# Nanobody substitutions at a DNA methyltransferase surface

The target was a DNA methyltransferase from the Terrabacteria group.

Target sequence: MNRKTLFNRYLLNLTEVARRGDAREESFYTSLEDLLEQVAQATGRAHVHVTTLPKSTEAGNPDFRLWNGTDSIIGYIEAKNPVQENLDHIETSEQLHRYRWTFPNLILTNFLEFRLYRDGELVDSVLAARPYVLNQLRAAPPLENADKLWDLLERALAESK

Starting nanobody, numbered sequentially rather than by an antibody scheme: QVQLQESGGGLVQAGGSLRLSCAASGRTFSILKMGWFRQAPGKEREFVAAIQMDNGSTNYADSVKGRFTISRDNAKNTVYLQMNSLKPEDTAVYYCAAVTEEGLDNFYYYWGQGTQVTVSS

Predicted complex (target, then binder):
Amino acid sequence: MNRKTLFNRYLLNLTEVARRGDAREESFYTSLEDLLEQVAQATGRAHVHVTTLPKSTEAGNPDFRLWNGTDSIIGYIEAKNPVQENLDHIETSEQLHRYRWTFPNLILTNFLEFRLYRDGELVDSVLAARPYVLNQLRAAPPLENADKLWDLLERALAESK
Amino acid sequence: QVQLQESGGGLVQAGGSLRLSCAASGRTFSILKMGWFRQAPGKEREFVAAIQMDNGSTNYADSVKGRFTISRDNAKNTVYLQMNSLKPEDTAVYYCAAVTEEGLDNFYYYWGQGTQVTVSS
């Protein structure tokens, strides 16, 4: 399956979830897990596991852990509802500052824009599709930046050595 | 539980230096990183510097790189922030922070009470 076909399927899956009318942030998790699993398989990383972490009232946990299948954690993902169209406000929040400080490999996403942080510094950012099309028009947004998105996701799934 | 106590704050002239200390007590064996955040009036608390307790690896906010140095003394469970070439914009309450991991993926954050740093022009 080529990159554009895989990403367009992902965007269609997000659109189906959004059209339900009662979608919460967690409603989109399966679509992202499927995307990451497919990219991992296509890039020779079939042993990489994406684990949804339980919400905690006492601990500061991101939404997902990336595990290499043997002996180490690759990174973490913090996901926001796609209606959070401006990630700049999230990026500068106290929560995100704590996560960037804590985790050596972190992704921030609203499922349409992806920002990769290494050791607390932003190293890549990709907008895959316009959130307003999904949120306001309830339609599958046109795919943008497919090759850059592939490169970002491949780096995020790779061990940081 | 982890308790953090800062010291070393005060009033200093622009261009001067100040050294902050943070002593950790309690269940200190579980601390992964210690660091410093600061908060100026009307702003959110922002990251300043951190040190990883097992290997000494350091991180700094861009605004303080080259001027501030974080260090540790593991025998005393204490971290230090050496602040050189201080500017009026460094004026803030400085908070010591620690993060622990208990169980799988459960990260807990602890904060000191803060120490005031005032840089006069």

All structures and effects on binding were predicted computationally, not measured.

## 1. Design Y108E

Introduced into the starting binder, Y108E was a neutral change for predicted binding. Tyr108, in the binder's CDR3 loop, had rested against target Glu58 and Ala59, whereas glutamate found no lasting partner. The backbone hydrogen bond from binder Phe107 to target Gly60 also disappeared, while binder Phe47 gained contact with target His97. Either the ring contributed little or the new contact offset its loss. The starting sequence remained the template, the best design so far and the basis for the next substitution.

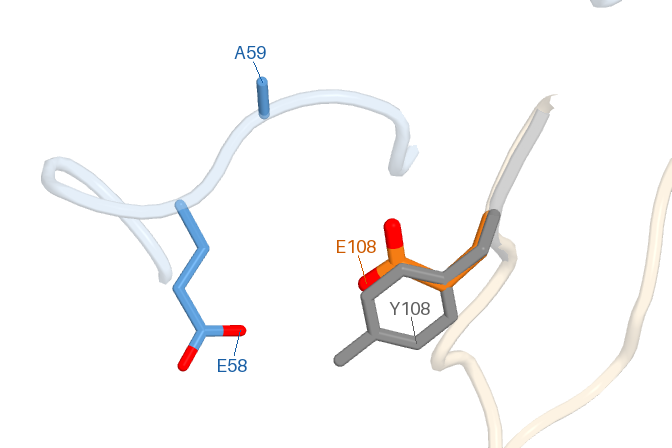
Y108E beside target Glu58 and Ala59, with the old side chain in gray, the new one in orange and target residues in blue. Throughout, dashed lines are the polar contacts of just the one model drawn; only those that persist from model to model count as bonds in the text.

## 2. Design D105Y

Grafting D105Y onto the template loosened its modelled grip on the target. Asp105 in CDR3 had formed a salt bridge with target Arg65, hydrogen-bonded to target Tyr76 and lain against target Leu53, with a backbone hydrogen bond to target Asn61. The variant could not be placed reliably, so its contacts were unknown. A bulky, neutral ring cannot replace a carboxylate's attraction to arginine, which plausibly explained the decline. Asp105 was kept.

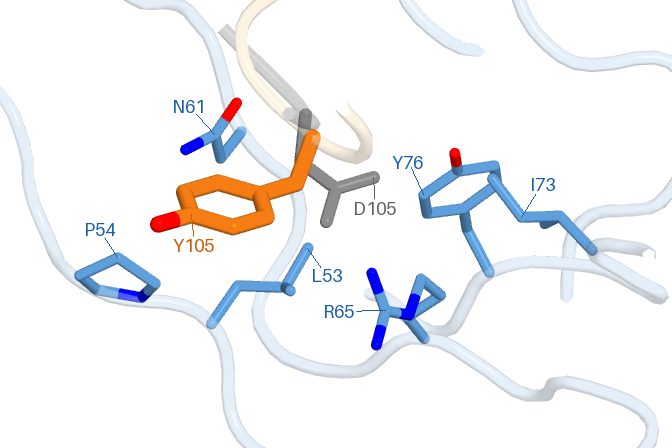
D105Y among target Leu53, Asn61, Arg65 and Tyr76.

## 3. Design N106Y

The N106Y variant's predicted affinity rose above the template's. Asn106 in CDR3 had touched target Ala59 and hydrogen-bonded to target Asn61. Tyrosine gave up that bond but spread across Pro54, Ser56 and Ala59 of the target. Aromatic rings pair well with proline and small nonpolar groups, so broader packing probably outweighed the lost polar contact. This design became the template.

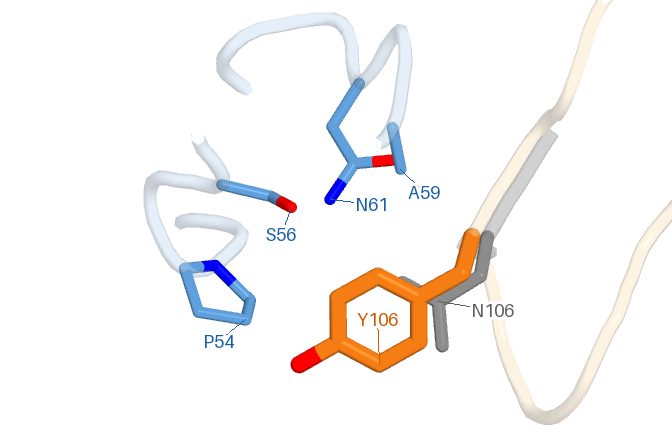
N106Y with target Pro54, Ser56, Ala59 and Asn61.

## 4. Design Y106T

According to the structural model, Y106T decreased binding to the target. It removed the ring that had covered target Pro54, Ser56 and Ala59, and no dependable arrangement emerged for the variant. Threonine is short and branches close to the backbone, so it may have been unable to reach the same surface. The template retained Tyr106.

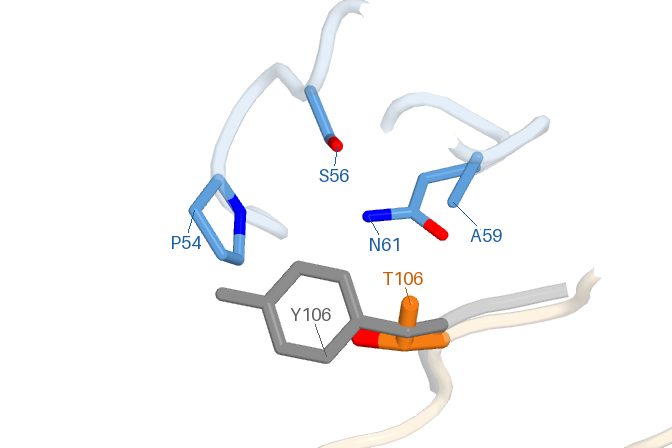
Y106T near target Pro54, Ser56, Ala59 and Asn61.

## 5. Design M34F and D105Y

Modelled in complex with the target, the variant carrying M34F and D105Y was seemingly a weaker binder. Position 34 in CDR1 only grazed target Trp101, whether it held methionine or phenylalanine. Binder Tyr105 lay against target Leu53 and Pro54 and made a backbone hydrogen bond to target Asn61, but lacked aspartate's salt bridge to target Arg65 and hydrogen bond to target Tyr76.

Since D105Y alone had been unfavorable on the earlier template, it was the likelier cause, although the effect of M34F was not isolated. Neither substitution was kept.

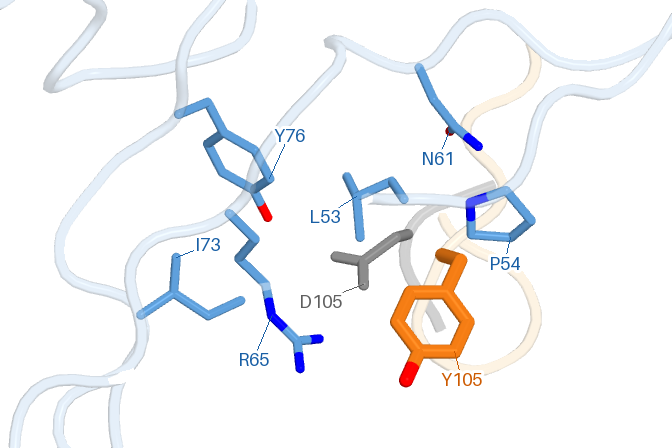
D105Y with target Leu53, Pro54, Asn61, Arg65 and Tyr76.

## 6. Design F107L

Once F107L was made, the binder was predicted to grip the target far more loosely than the template did. Phe107 in CDR3 had nestled among target Gly60, Pro62, Tyr76 and Phe103, with its backbone hydrogen-bonded to that of Gly60. The leucine variant had no trustworthy placement. Leucine preserves hydrophobicity but lacks a flat ring, which suggested that this partly aromatic site depended on shape as well as nonpolar character. The template was unchanged.

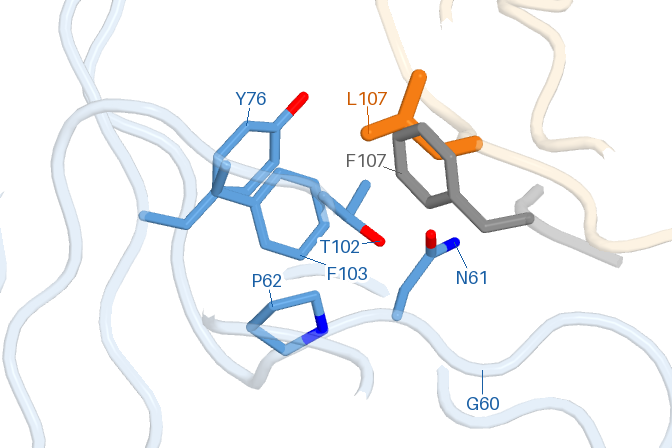
F107L among target Gly60, Pro62, Tyr76 and Phe103.

## 7. Design A50T and F107G

Introduced together, A50T and F107G were a large setback for predicted binding. Ala50 in CDR2 had touched target Trp101, while binder Phe107 had occupied the site beside target Tyr76 and Phe103. Neither new residue could be located with confidence. Removing the ring might have sufficed, given the leucine result, but threonine might also have crowded the target tryptophan. The two effects could not be separated, and both substitutions were dropped.

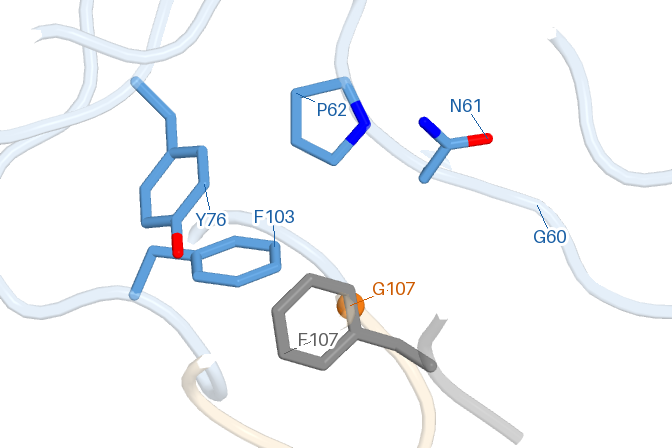
F107G beside target Gly60, Pro62, Tyr76 and Phe103.

## 8. Design Y109W

Grafting Y109W onto the template left its computed grip essentially unchanged. Tyr109 in CDR3 had leaned on target Arg98 and Trp101 and hydrogen-bonded to target Thr102. Tryptophan preserved these interactions and also reached target Gly60 and Tyr99. Both side chains offer an aromatic face and a hydrogen-bond donor, which apparently met the needs of this site, and the wider contact brought no clear benefit. Tyr109 stayed.

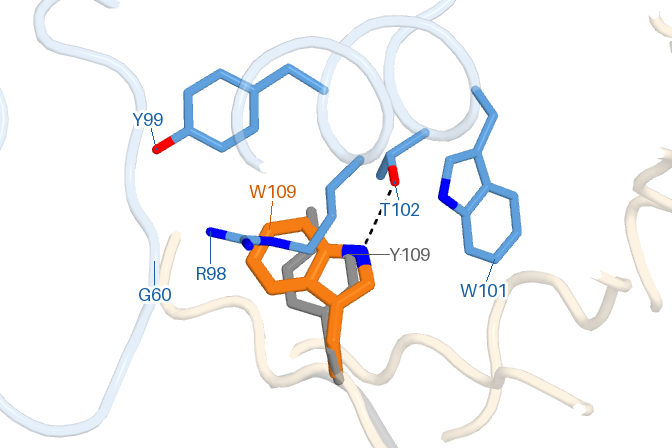
Y109W with target Gly60, Arg98, Tyr99, Trp101 and Thr102.

## 9. Design G35Y

The G35Y variant's expected affinity stayed about level with the template's. Gly35 in CDR1 had scarcely reached target Trp101, whereas tyrosine packed against it and hydrogen-bonded to target Thr102.

Other contacts shifted as well. Binder Phe37 traded target Trp101 for target His97 and Arg98, and binder Glu44 gained a hydrogen bond to the backbone of target Glu94. Meanwhile, binder Ala50 lost contact with the tryptophan, and binder Asn59 lost its bond to the backbone of target Asp119. Gains and losses seemed to cancel, and the template kept Gly35.

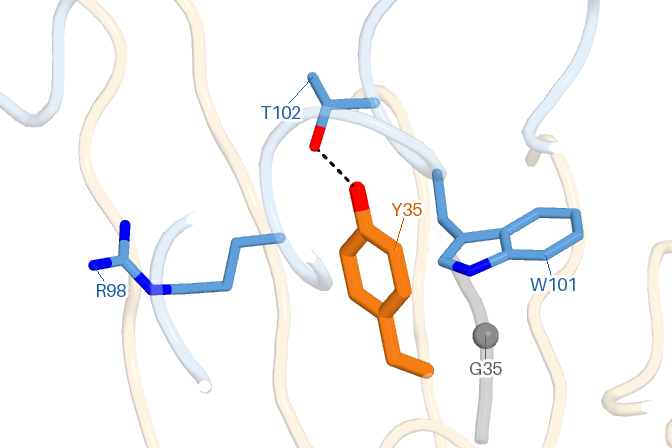
G35Y near target Arg98, Trp101 and Thr102.

## 10. Design V99R

According to the structural model, V99R sharply decreased binding. Val99 in CDR3 had fitted against target Trp101 and Thr102, and the arginine variant's position on the target was uncertain. A long, charged side chain was probably hard to accommodate where a compact, nonpolar one had sat, because burying a charge without a partner is costly. Val99 was retained.

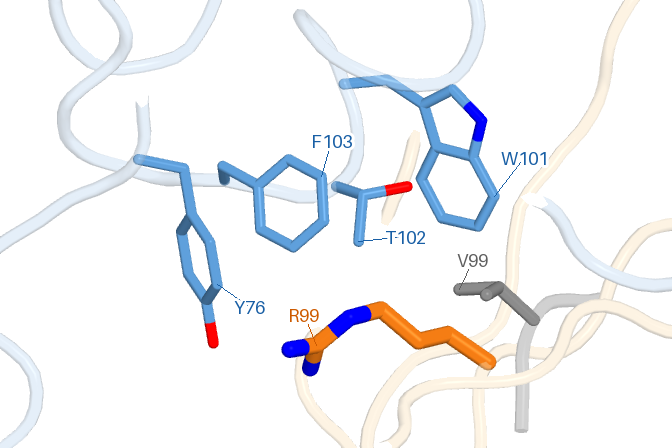
V99R among target Tyr76, Trp101, Thr102 and Phe103.

## 11. Design Q52D and F107Y

Modelled with the target, the variant combining Q52D and F107Y appeared to be a stronger binder. Position 52 in CDR2 made no persistent target contact before or after. Binder Tyr107 kept the backbone hydrogen bond to target Gly60 and the packing against target Tyr76 and Phe103. It no longer packed against target Gly60 and Pro62, but added a hydrogen bond to Tyr76. In the binder's framework, Phe37 gained contact with target Arg98, and Phe47 with target His97.

A preserved ring with an added polar interaction offered a plausible explanation, though an indirect contribution from Q52D could not be excluded. Both substitutions entered the template.

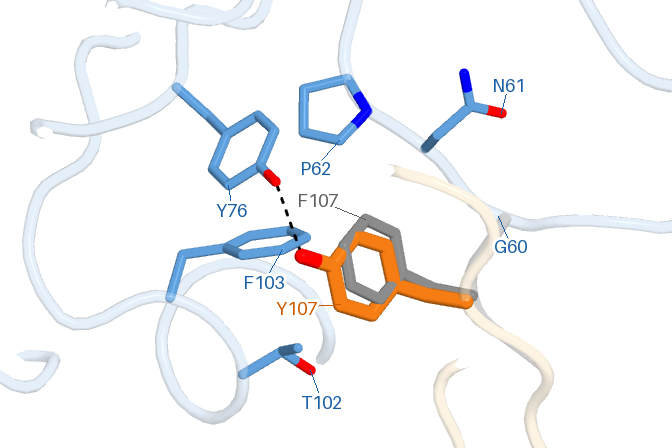
F107Y with target Gly60, Pro62, Tyr76 and Phe103.

## 12. Design K33Y

Once K33Y was made, the binder was expected to hold the target much more loosely than the template did. Lys33 in CDR1 had lain along target Trp101 and hydrogen-bonded to its backbone. Lysine suits that double role because its flexible hydrocarbon chain ends in a hydrogen-bond donor. The variant yielded no reliable complex, but a rigid ring probably could not reproduce that geometry. Lys33 stayed.

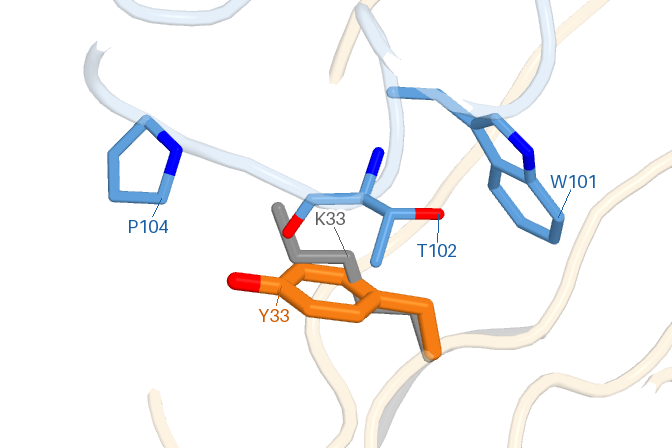
K33Y, with the variant laid onto the earlier design's pose, near target Trp101, Thr102 and Pro104.

## 13. Design Y106L

Introduced into the template, Y106L was roughly neutral for predicted binding. By this stage, binder Tyr106 packed only against target Ala59, and leucine brushed target Ala59 and Asn61. Together with the asparagine and threonine results on earlier templates, this suggested that a fairly large, hydrophobic side chain mattered more than aromaticity, although leucine's faint contacts did not establish why. Tyr106 was carried forward.

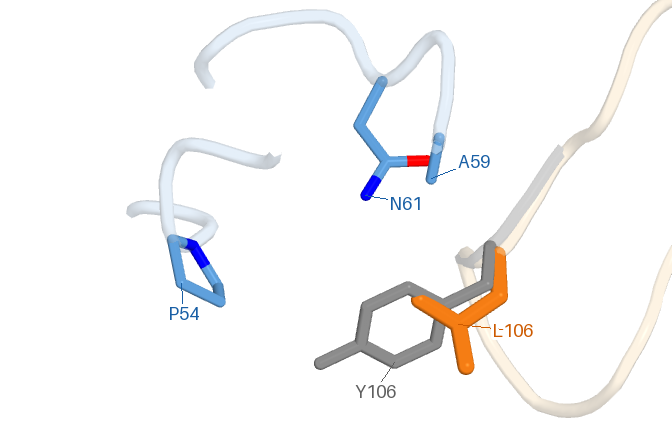
Y106L beside target Pro54, Ala59 and Asn61.

## 14. Design G35S

Grafting G35S onto the template greatly loosened its modelled grip. Binder Gly35 had made glancing contact with target Trp101, and serine had no stable target partner. Binder Tyr109 lost its packing against that tryptophan, while binder Asp105 gained a backbone hydrogen bond to target Asn61.

Disturbed packing around the tryptophan may have contributed, but the contacts did not explain so large a decline. Nor did size alone, since the much larger tyrosine had been tolerated here on an earlier template. Gly35 was kept.

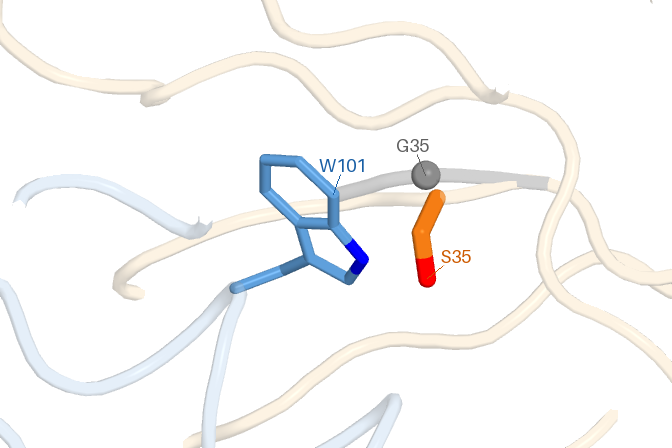
G35S next to target Trp101.

## 15. Design D105N and Y107F

With D105N and Y107F, predicted affinity sank below the template's. Binder Asn105 hydrogen-bonded to target Arg65 but lacked aspartate's salt bridge, its packing and its hydrogen bond to target Tyr76. Binder Phe107 kept the aromatic packing and the backbone bond to target Gly60, yet also lost a hydrogen bond to Tyr76.

A new backbone bond from Phe107 to target Asn61, and contact between binder Tyr106 and target Pro54, apparently did not compensate. The missing charge, the missing hydroxyl or both could have been responsible. Neither substitution was adopted.

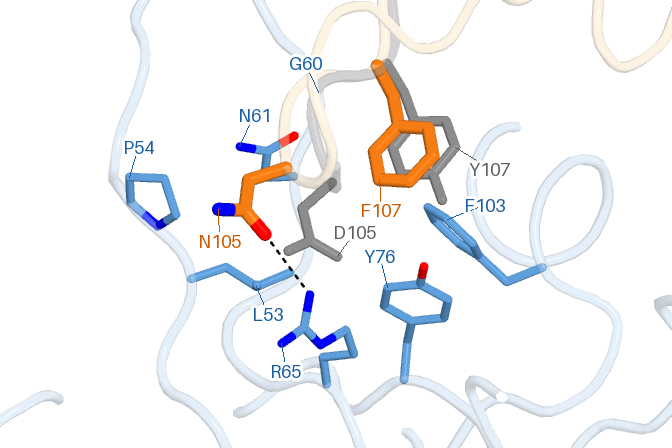
D105N and Y107F among target Leu53, Gly60, Asn61, Arg65, Tyr76 and Phe103.

## 16. Design A50G

According to the structural model, A50G greatly increased binding. Ala50 in CDR2 had pressed against target Trp101, whereas glycine only skimmed it. The gains appeared in the binder's framework: Phe37 and Glu46 met target His97, and Phe47 formed a backbone hydrogen bond with it. Binder Val99 lost contact with target Thr102.

Removing a methyl group may have let the target helix bearing His97 and Trp101 settle more closely against the framework. On that reading, a direct contact had been obstructing a better overall fit. This design became the template.

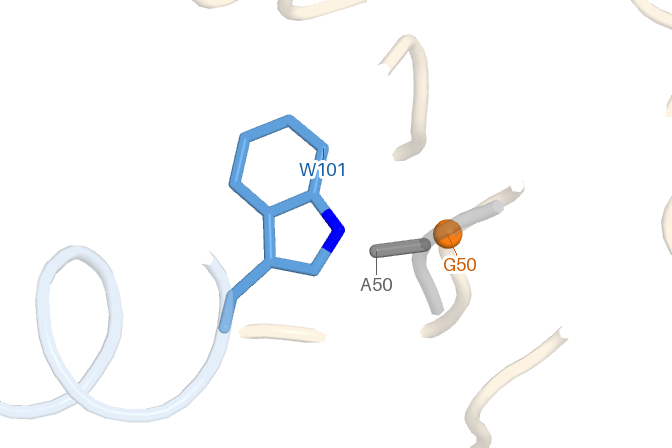
A50G beside target Trp101.

## 17. Design D105S and Y107R

Modelled in complex, the variant carrying D105S and Y107R was seemingly a much weaker binder. Binder Ser105 touched target Leu53 and hydrogen-bonded to target Arg65, but could not form a salt bridge. Binder Arg107 retained the backbone bond to target Gly60 and contact with target Phe103, but not with target Thr102. Both positions lost their interactions with target Tyr76, and binder Leu104 parted from target Ile73.

Removing a negative charge and adding a positive one near target Arg65 may have compounded the loss of the ring, although neither substitution was tested alone. Both were discarded.

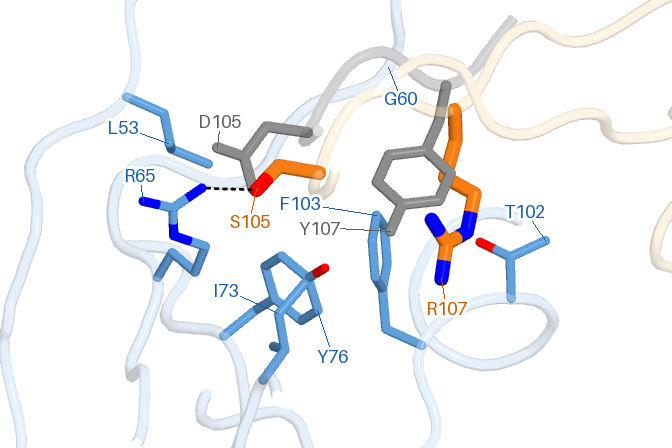
D105S and Y107R with target Leu53, Gly60, Arg65, Ile73, Tyr76 and Phe103.

## The resulting binder

The best design overall was design 16, which carried A50G, Q52D, N106Y and F107Y. Its predicted binding was far better than that of the starting nanobody, and its interface was modelled with confidence.

Final sequence: QVQLQESGGGLVQAGGSLRLSCAASGRTFSILKMGWFRQAPGKEREFVAGIDMDNGSTNYADSVKGRFTISRDNAKNTVYLQMNSLKPEDTAVYYCAAVTEEGLDYYYYYWGQGTQVTVSS

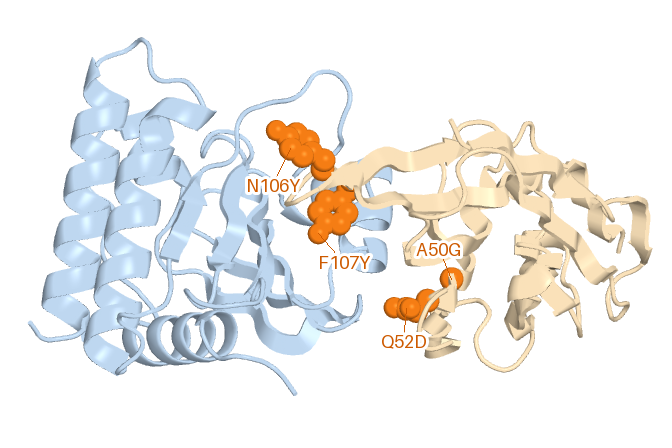
The whole final complex, with the target in pale blue, the binder in pale orange and side chains that differ from the start as orange spheres.

## What the predictions favored

The predictions favored a close fit around target Trp101, supplied by binder Lys33, Phe37, Phe47, Ala97, Val99 and Tyr109. Flexible lysine was preferred to tyrosine at binder position 33, and compact valine to arginine at 99, while either tyrosine or tryptophan served at 109. Glycine was favored at 50, apparently because it let the framework engage target His97. At 35, glycine and tyrosine were both tolerated. Salt bridges from binder Arg45 to target Glu94 and from binder Lys65 to target Glu121 also appeared in the final model, but their importance was untested.

Along the binder's CDR3, the predictions favored negatively charged aspartate at 105, facing target Arg65 and Tyr76, and a sizeable hydrophobic side chain such as tyrosine or leucine at 106. Position 107 called for an aromatic ring against target Tyr76 and Phe103. Tyrosine, with its added hydrogen bond, was the likely preference, although its gain was seen only alongside Q52D. Position 108 was more permissive and accepted glutamate.

The changes to avoid, by these predictions, were replacing binder Asp105, removing the ring at 107, and introducing tyrosine at 33, serine at 35, arginine at 99 or threonine at 106.